Nanobody edits against a Bacteroidota CoA-binding domain-containing protein

Target, a CoA-binding domain-containing protein from Bacteroidota: MKKKTLVLGASLKPNRYSNIAINRLVSNNQPTVAIGLREGTVNGVTIEKEQVDFKDIDTVTLYLGAKHQPEYYEYIVSLNPKRVIFNPGTENPEFYKILKANNIEVDLACTLVMLATNQY

Starting binder, a 120-residue nanobody (VHH): QVQLVESGGGVVQPGRSLRLSCAASGFTPNIMMAGWYRQAPGKQRELVASIFWPSGGTNYADSVKGRFTISRDNSKNTMYLQMNSLKPEDTAVYYCATFEVTPPGVNVYWGQGTQVTVSS

Structure prediction before any mutation:
Amino acid sequence: MKKKTLVLGASLKPNRYSNIAINRLVSNNQPTVAIGLREGTVNGVTIEKEQVDFKDIDTVTLYLGAKHQPEYYEYIVSLNPKRVIFNPGTENPEFYKILKANNIEVDLACTLVMLATNQY
Amino acid sequence: QVQLVESGGGVVQPGRSLRLSCAASGFTPNIMMAGWYRQAPGKQRELVASIFWPSGGTNYADSVKGRFTISRDNSKNTMYLQMNSLKPEDTAVYYCATFEVTPPGVNVYWGQGTQVTVSS
Repeated sequence: MKKKTLVLGASLKPNRYSNIAINRLVSNNQPTVAIGLREGTVNGVTIEKEQVDFKDIDTVTLYLGAKHQPEYYEYIVSLNPKRVIFNPGTENPEFYKILKANNIEVDLACTLVMLATNQY
Repeated sequence: QVQLVESGGGVVQPGRSLRLSCAASGFTPNIMMAGWYRQAPGKQRELVASIFWPSGGTNYADSVKGRFTISRDNSKNTMYLQMNSLKPEDTAVYYCATFEVTPPGVNVYWGQGTQVTVSS
């Protein structure tokens, strides 16, 4: 089943977890879009700098620390994803409350391990 | 080098409980998930329960929800599987596994397995 994914906090640097996640999502045949601080392309996925109104987002996977998340609360809710994955180091109980109030699943996990273990 | 040792398997009657332990050595900061897998004769190995190490988030196979509980003791680098209300279909070799994120991939480490047999 395909789960269109927004990688939030995407990086052009190959050794960064968000960069690896884009590559793994693409090779897992998941439709992938990305937002990060620097425009560019990773494995055919364009990293946008702006809060683009992407349609039909199933999953948002976070590679942003909690202090950088508040500017995205309304944006992520507006995308109406089924779930938001909080990768290690991105935990934010304040945001869990907002997501749950909007019927968006909170998933405390690791995207790379989920893909490697067929739990995505 | 991560090494995993399972214990606590045995032969029990239906309806009884067992507690499996997985003692780990050589843990690295990049271990992101640990889990219990099981393999019944003639079946593929399947994920039973997992715990994401940094966050403590857990996941369970549908067949064991409400009966099995995964837990951890970080001070001892030990993971547990409490198995209640055991059924004959729970009969399998149970394996402890840990998953290390090592860019660009994920390494898995397996224990040797412990037999659980549920029969009257």

The site centred on target residues L108 to Q119, a largely nonpolar stretch running from a strand into a helix, together with the loop around P88 and helical residues Y17, I20 and R24. Numbering is sequential along each chain and follows no antibody scheme. All structures and binding outcomes were computed, and none was checked by experiment. Each design was made from the best one so far, called the incumbent.

Design 1 changed F to Y at position 99 in CDR3, where phenylalanine rested against target V113 and T117. Predicted engagement of the target was essentially unchanged, and the edit was not kept. Tyrosine touched the same residues, suggesting that the ring did the work and the hydroxyl added little.

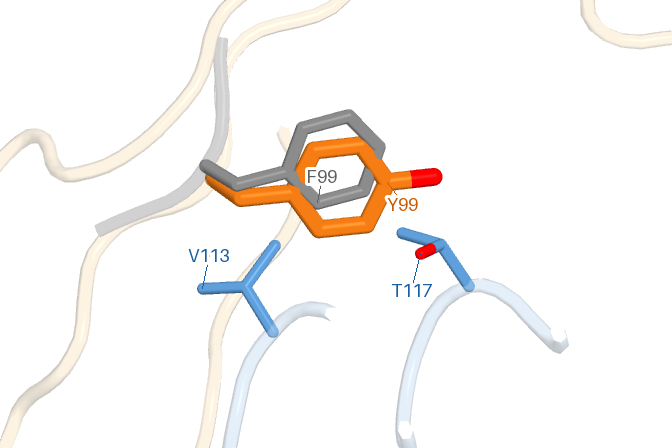
F to Y at position 99 beside target V113 and T117, with the old side chain gray, the new one orange and target residues blue. Only one of the repeated predictions is pictured each time, with dashes for its possible hydrogen bonds; the text goes by what most predictions agree on, which may be fewer bonds.

Design 2 combined G to V at position 57, N to H at position 59 and V to W at position 106. In CDR2, G57 grazed target L108 and N59 hydrogen-bonded to target Q119; in CDR3, V106 lay against target L112 and A116. Affinity was estimated to be lower than the incumbent's, and the edits were dropped. No reliable pose emerged. All three side chains grew, so crowding was plausible, but no single edit could be blamed.

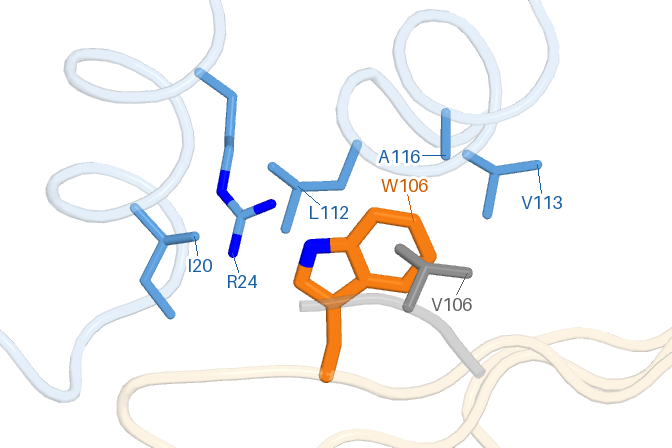
V to W at position 106, with target I20, R24, L112, V113 and A116.

Design 3 changed F to M at position 52 in CDR2, where the ring covered target A109, C110 and V113. The edit was predicted to be neutral for affinity and was set aside. Methionine lay against target P88, E91, L108 and A109. Binder S55 gained a hydrogen bond to target E91 while binder S50 lost one to target Q119, so gains and losses may have cancelled.

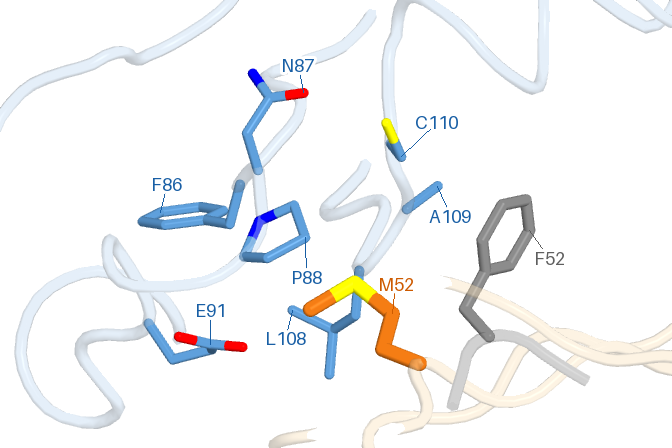
F to M at position 52, with target residues including P88, E91, L108 and A109.

Design 4 changed N to D at position 59, replacing the amide that hydrogen-bonded to target Q119. Modelled engagement held about level, and the incumbent stayed. Aspartate found no lasting partner, which suggested that the original bond contributed little.

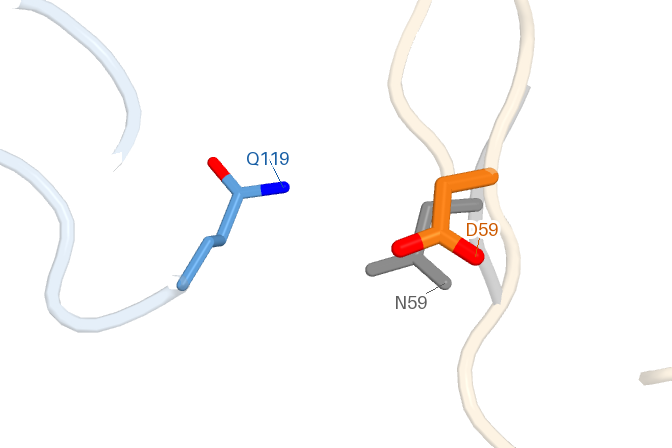
N to D at position 59, with target Q119.

Design 5 changed P to A at position 104 in CDR3, where the proline backbone hydrogen-bonded to target R24. Estimated affinity was far higher, and this design became the incumbent. Alanine had no stable contact, but the nanobody shifted on the target. Binder F52 now reached target N87 and P88, and framework Y37 met target Q119 as binder L47 and S50 left it. Removing proline's backbone constraint may have let CDR3 relax and the whole binder seat better.

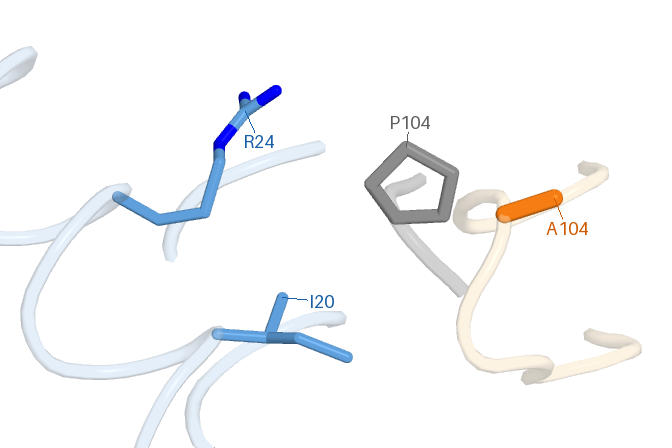
P to A at position 104, with target I20 and R24.

Design 6 changed F to Y at position 52, whose ring now sat among target N87, P88, E91, L108 and A109. The edit sharply reduced predicted affinity and was discarded. Tyrosine lay on target A109, C110 and V113 instead, and the hydrogen bond from binder S55 to target E91 disappeared. The added hydroxyl probably could not be accommodated beside the target loop.

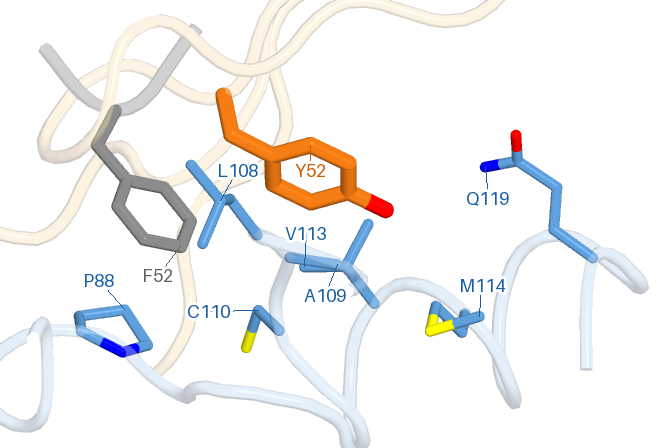
F to Y at position 52, with target residues including P88, A109, C110 and V113.

Design 7 changed N to T at position 107, a CDR3 residue with no persistent target contact. Computed engagement stayed about the same, so the incumbent remained. Threonine also found no partner, consistent with a position outside the interface.

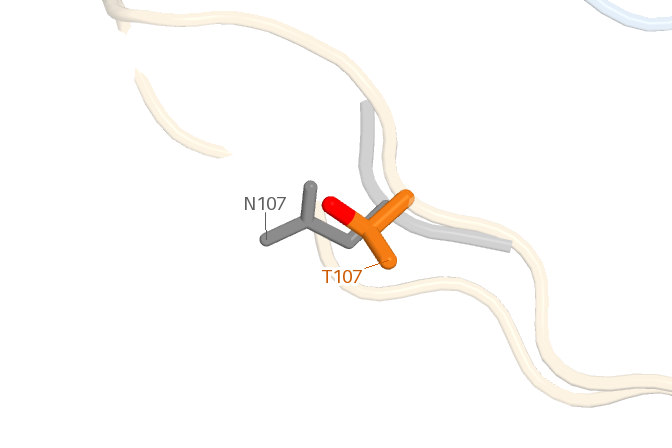
N to T at position 107, with no target residue near enough to draw.

Design 8 changed G to I at position 57, where glycine only brushed target L108. Estimated affinity fell below the incumbent's, and glycine was retained. Isoleucine pressed against target E91, which lost its hydrogen bond with binder S55. Trading a carboxylate's polar partner for a hydrocarbon neighbour probably cost more than a new bond from binder N59 to the target L108 backbone returned.

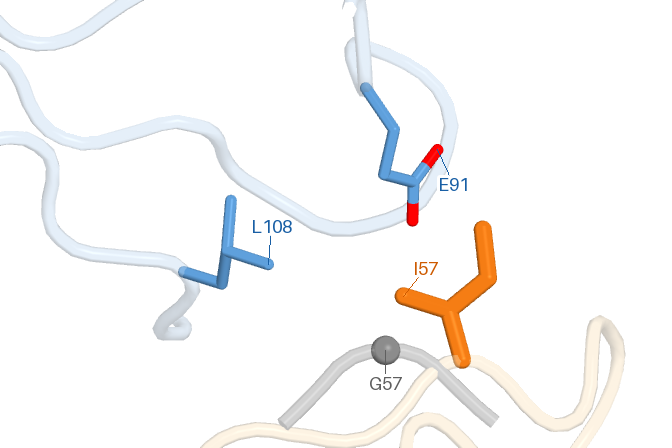
G to I at position 57, with target E91 and L108.

Design 9 combined M to L at position 32, F to H at position 99 and A to P at position 104. In CDR1, M32 touched target P88; binder F99 covered target V113 and T117, and binder A104 had no regular partner. Together the edits greatly reduced predicted affinity, and none was kept. The pose was too uncertain to read. Restoring proline plausibly undid the earlier gain, though the other edits may have contributed.

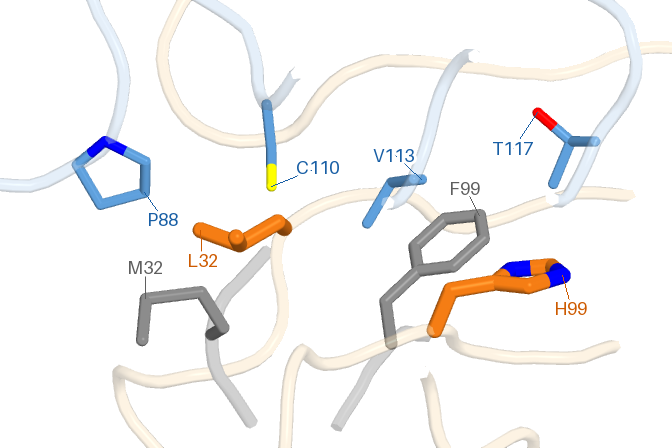
F to H at position 99 and M to L at position 32, with target P88, C110, V113 and T117.

Design 10 combined F to Y at position 52, N to F at position 59 and P to Q at position 103. Binder F52 sat by the target's P88 loop, binder N59 on target L108, and CDR3's P103 on target Y17 and I20. Predicted engagement waned steeply, and the incumbent stood. Glutamine kept proline's contacts and hydrogen-bonded to the target N15 backbone, while the new phenylalanine only skimmed target Q119. Tyrosine was displaced as in design 6, which alone might have accounted for the loss.

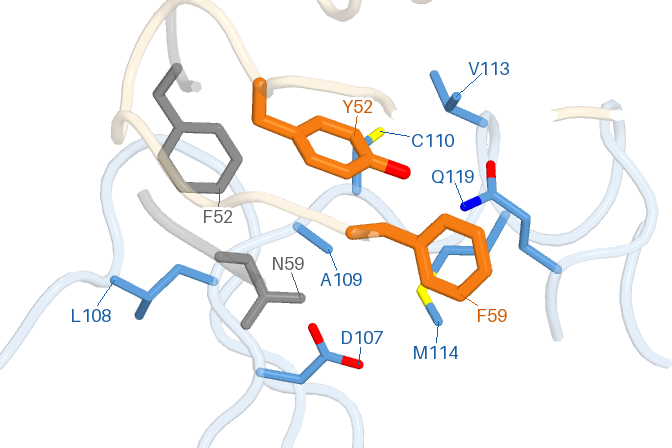
F to Y at position 52 and N to F at position 59, with target residues including A109, C110, V113 and Q119.

Design 11 combined M to E at position 32, T to S at position 102 and N to P at position 107. Methionine lay on target P88, threonine grazed target Y17, and asparagine had no settled contact. Affinity was estimated to be far below the incumbent's, and the set was dropped. With no dependable pose, the cause stayed open: a charge beside nonpolar target P88 and a proline constraining CDR3 were both candidates.

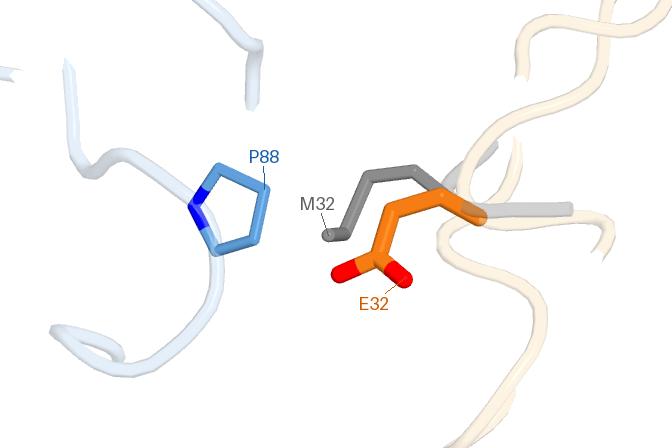
M to E at position 32 beside target P88, with the variant laid onto the earlier design's pose.

Design 12 combined T to Y at position 58, N to H at position 59 and F to V at position 99. Both CDR2 residues touched target L108, threonine only faintly, and phenylalanine spanned target V113 and T117. The edits strongly reduced computed affinity and were not adopted. In a shifted pose, histidine hydrogen-bonded to target D107 and Q119, tyrosine found no partner, and valine reached only target V113. Binder F52 also left target N87 and P88, so lost packing may have outweighed the new bonds.

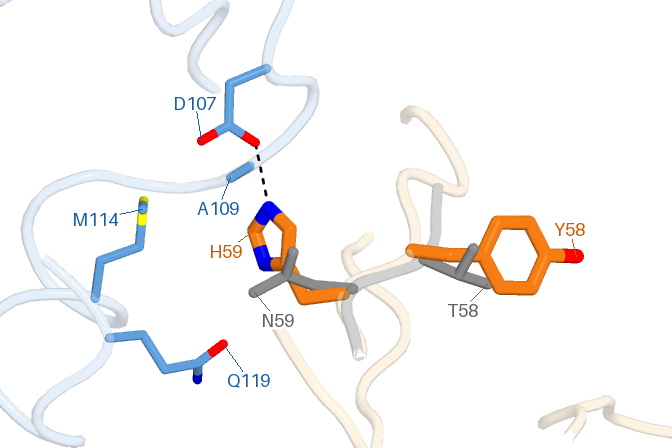
N to H at position 59 and T to Y at position 58, with target D107, A109, M114 and Q119 and the old binder laid onto the new pose.

Design 13 combined N to S at position 30, M to Q at position 33 and V to A at position 108. Of these binder residues, only M33 in CDR1 had a consistent contact, with target V113. Modelled engagement intensified, and all three edits entered the incumbent. Glutamine hydrogen-bonded to the target C110 backbone, framework L47 returned to target Q119, and the serine and alanine stayed off the interface. Satisfying a backbone polar group in a nonpolar patch was a plausible benefit, although that edit was never tested alone.

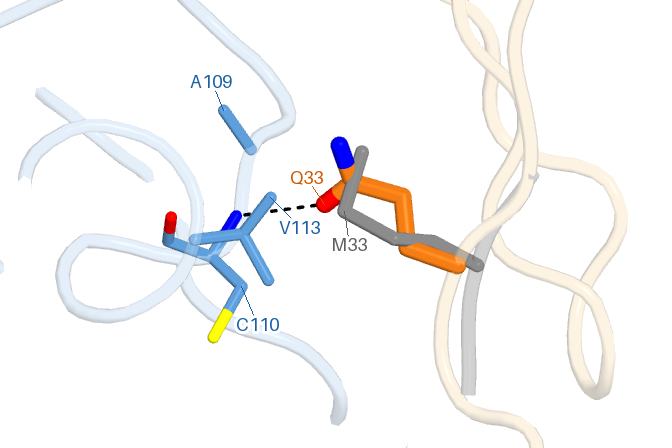
M to Q at position 33, with target A109, C110 and V113.

Design 14 changed P to S at position 54 in CDR2, where proline no longer made a stable target contact. Estimated affinity rose, making this the new incumbent. Serine made no lasting contact either, so contacts did not explain the gain. A less constrained CDR2 was one possibility.

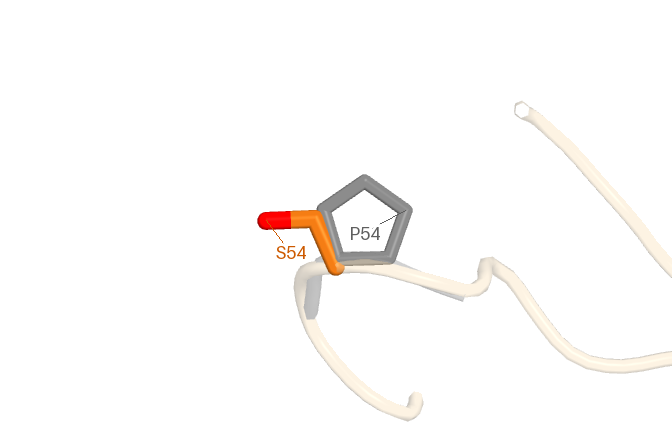
P to S at position 54, with no target residue near enough to draw.

Design 15 combined S to R at position 50, F to M at position 99 and T to R at position 102. Serine, in CDR2, brushed target L108, phenylalanine covered target V113 and T117, and threonine grazed target Y17. The edits greatly reduced predicted affinity and were discarded. Binder R50 formed a salt bridge with target D107 and hydrogen-bonded to the target L108 backbone, while the other two positions kept their partners. Binder L47 lost target Q119 and binder N59 stopped packing against target D107, though it hydrogen-bonded there. These changes did not clearly explain so large a drop.

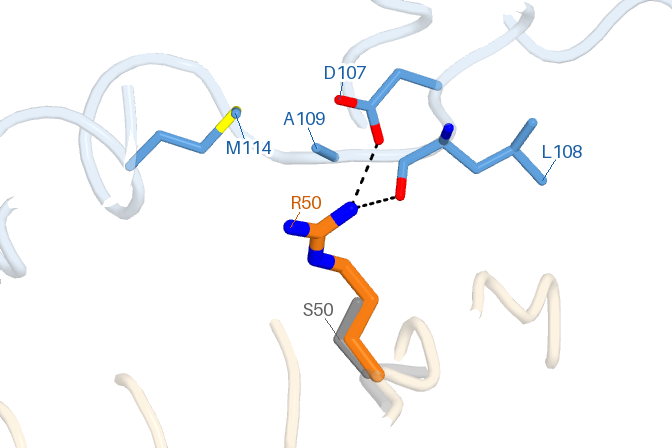
S to R at position 50, with target D107, L108, A109 and M114.

Design 16 changed F to L at position 99, replacing the ring over target V113 and T117. Predicted engagement weakened greatly, and phenylalanine was retained. Leucine touched target V113 but missed T117. Since tyrosine had been tolerated in the starting design, a broad aromatic ring seemed best suited to spanning this helix face.

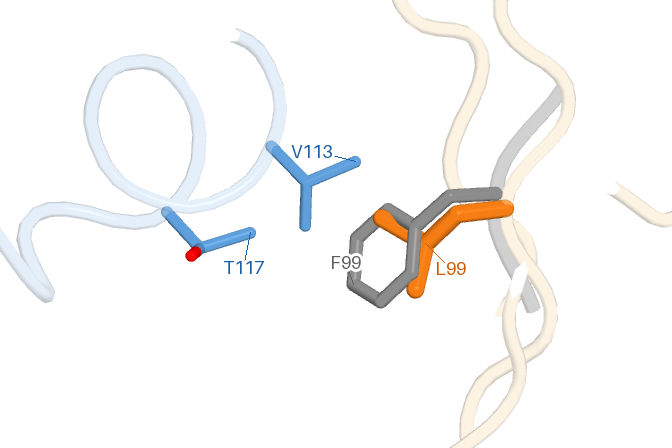
F to L at position 99, with target V113 and T117.

Design 14 was the best overall, with a confidently modelled interface and far better predicted binding than the start. It carried N to S at position 30, M to Q at position 33, P to S at position 54, P to A at position 104 and V to A at position 108.

Final binder: QVQLVESGGGVVQPGRSLRLSCAASGFTPSIMQAGWYRQAPGKQRELVASIFWSSGGTNYADSVKGRFTISRDNSKNTMYLQMNSLKPEDTAVYYCATFEVTPAGVNAYWGQGTQVTVSS

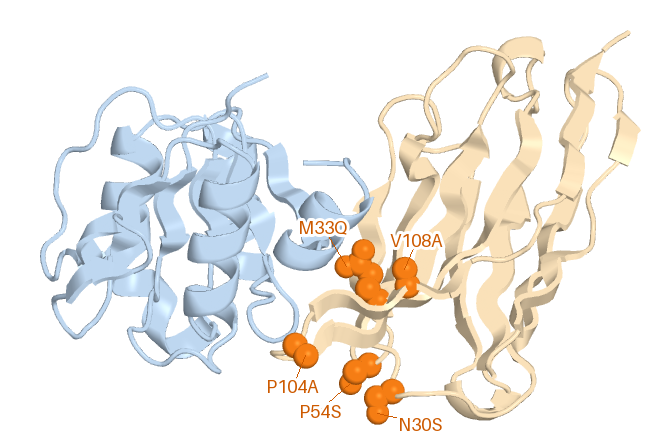
The final complex, with the target pale blue, the binder pale orange and side chains that differ from the start as orange spheres.

For this target, the predictions favored two aromatic anchors on the binder: phenylalanine at 52, between the target's P88 loop and L108 strand, and a six-membered ring at 99, across target V113 and T117. Binder M32, V101, P103 and V106 supplied further nonpolar packing, while framework Y37, R45 and L47 held target Q119. The favored polar contacts were from binder Q33 to the target C110 backbone and from binder S55 to target E91. Small residues were preferred to proline at binder positions 54 and 104, even without contacts of their own.

On the binder, the predictions argued against tyrosine at 52, leucine at 99 and a branched hydrophobic side chain in place of glycine at 57. Charged residues at 32, 50 and 102 fared poorly too, but only in combinations. Extra hydrogen bonds or a salt bridge did not rescue designs that also disturbed an aromatic anchor once the binder had reseated.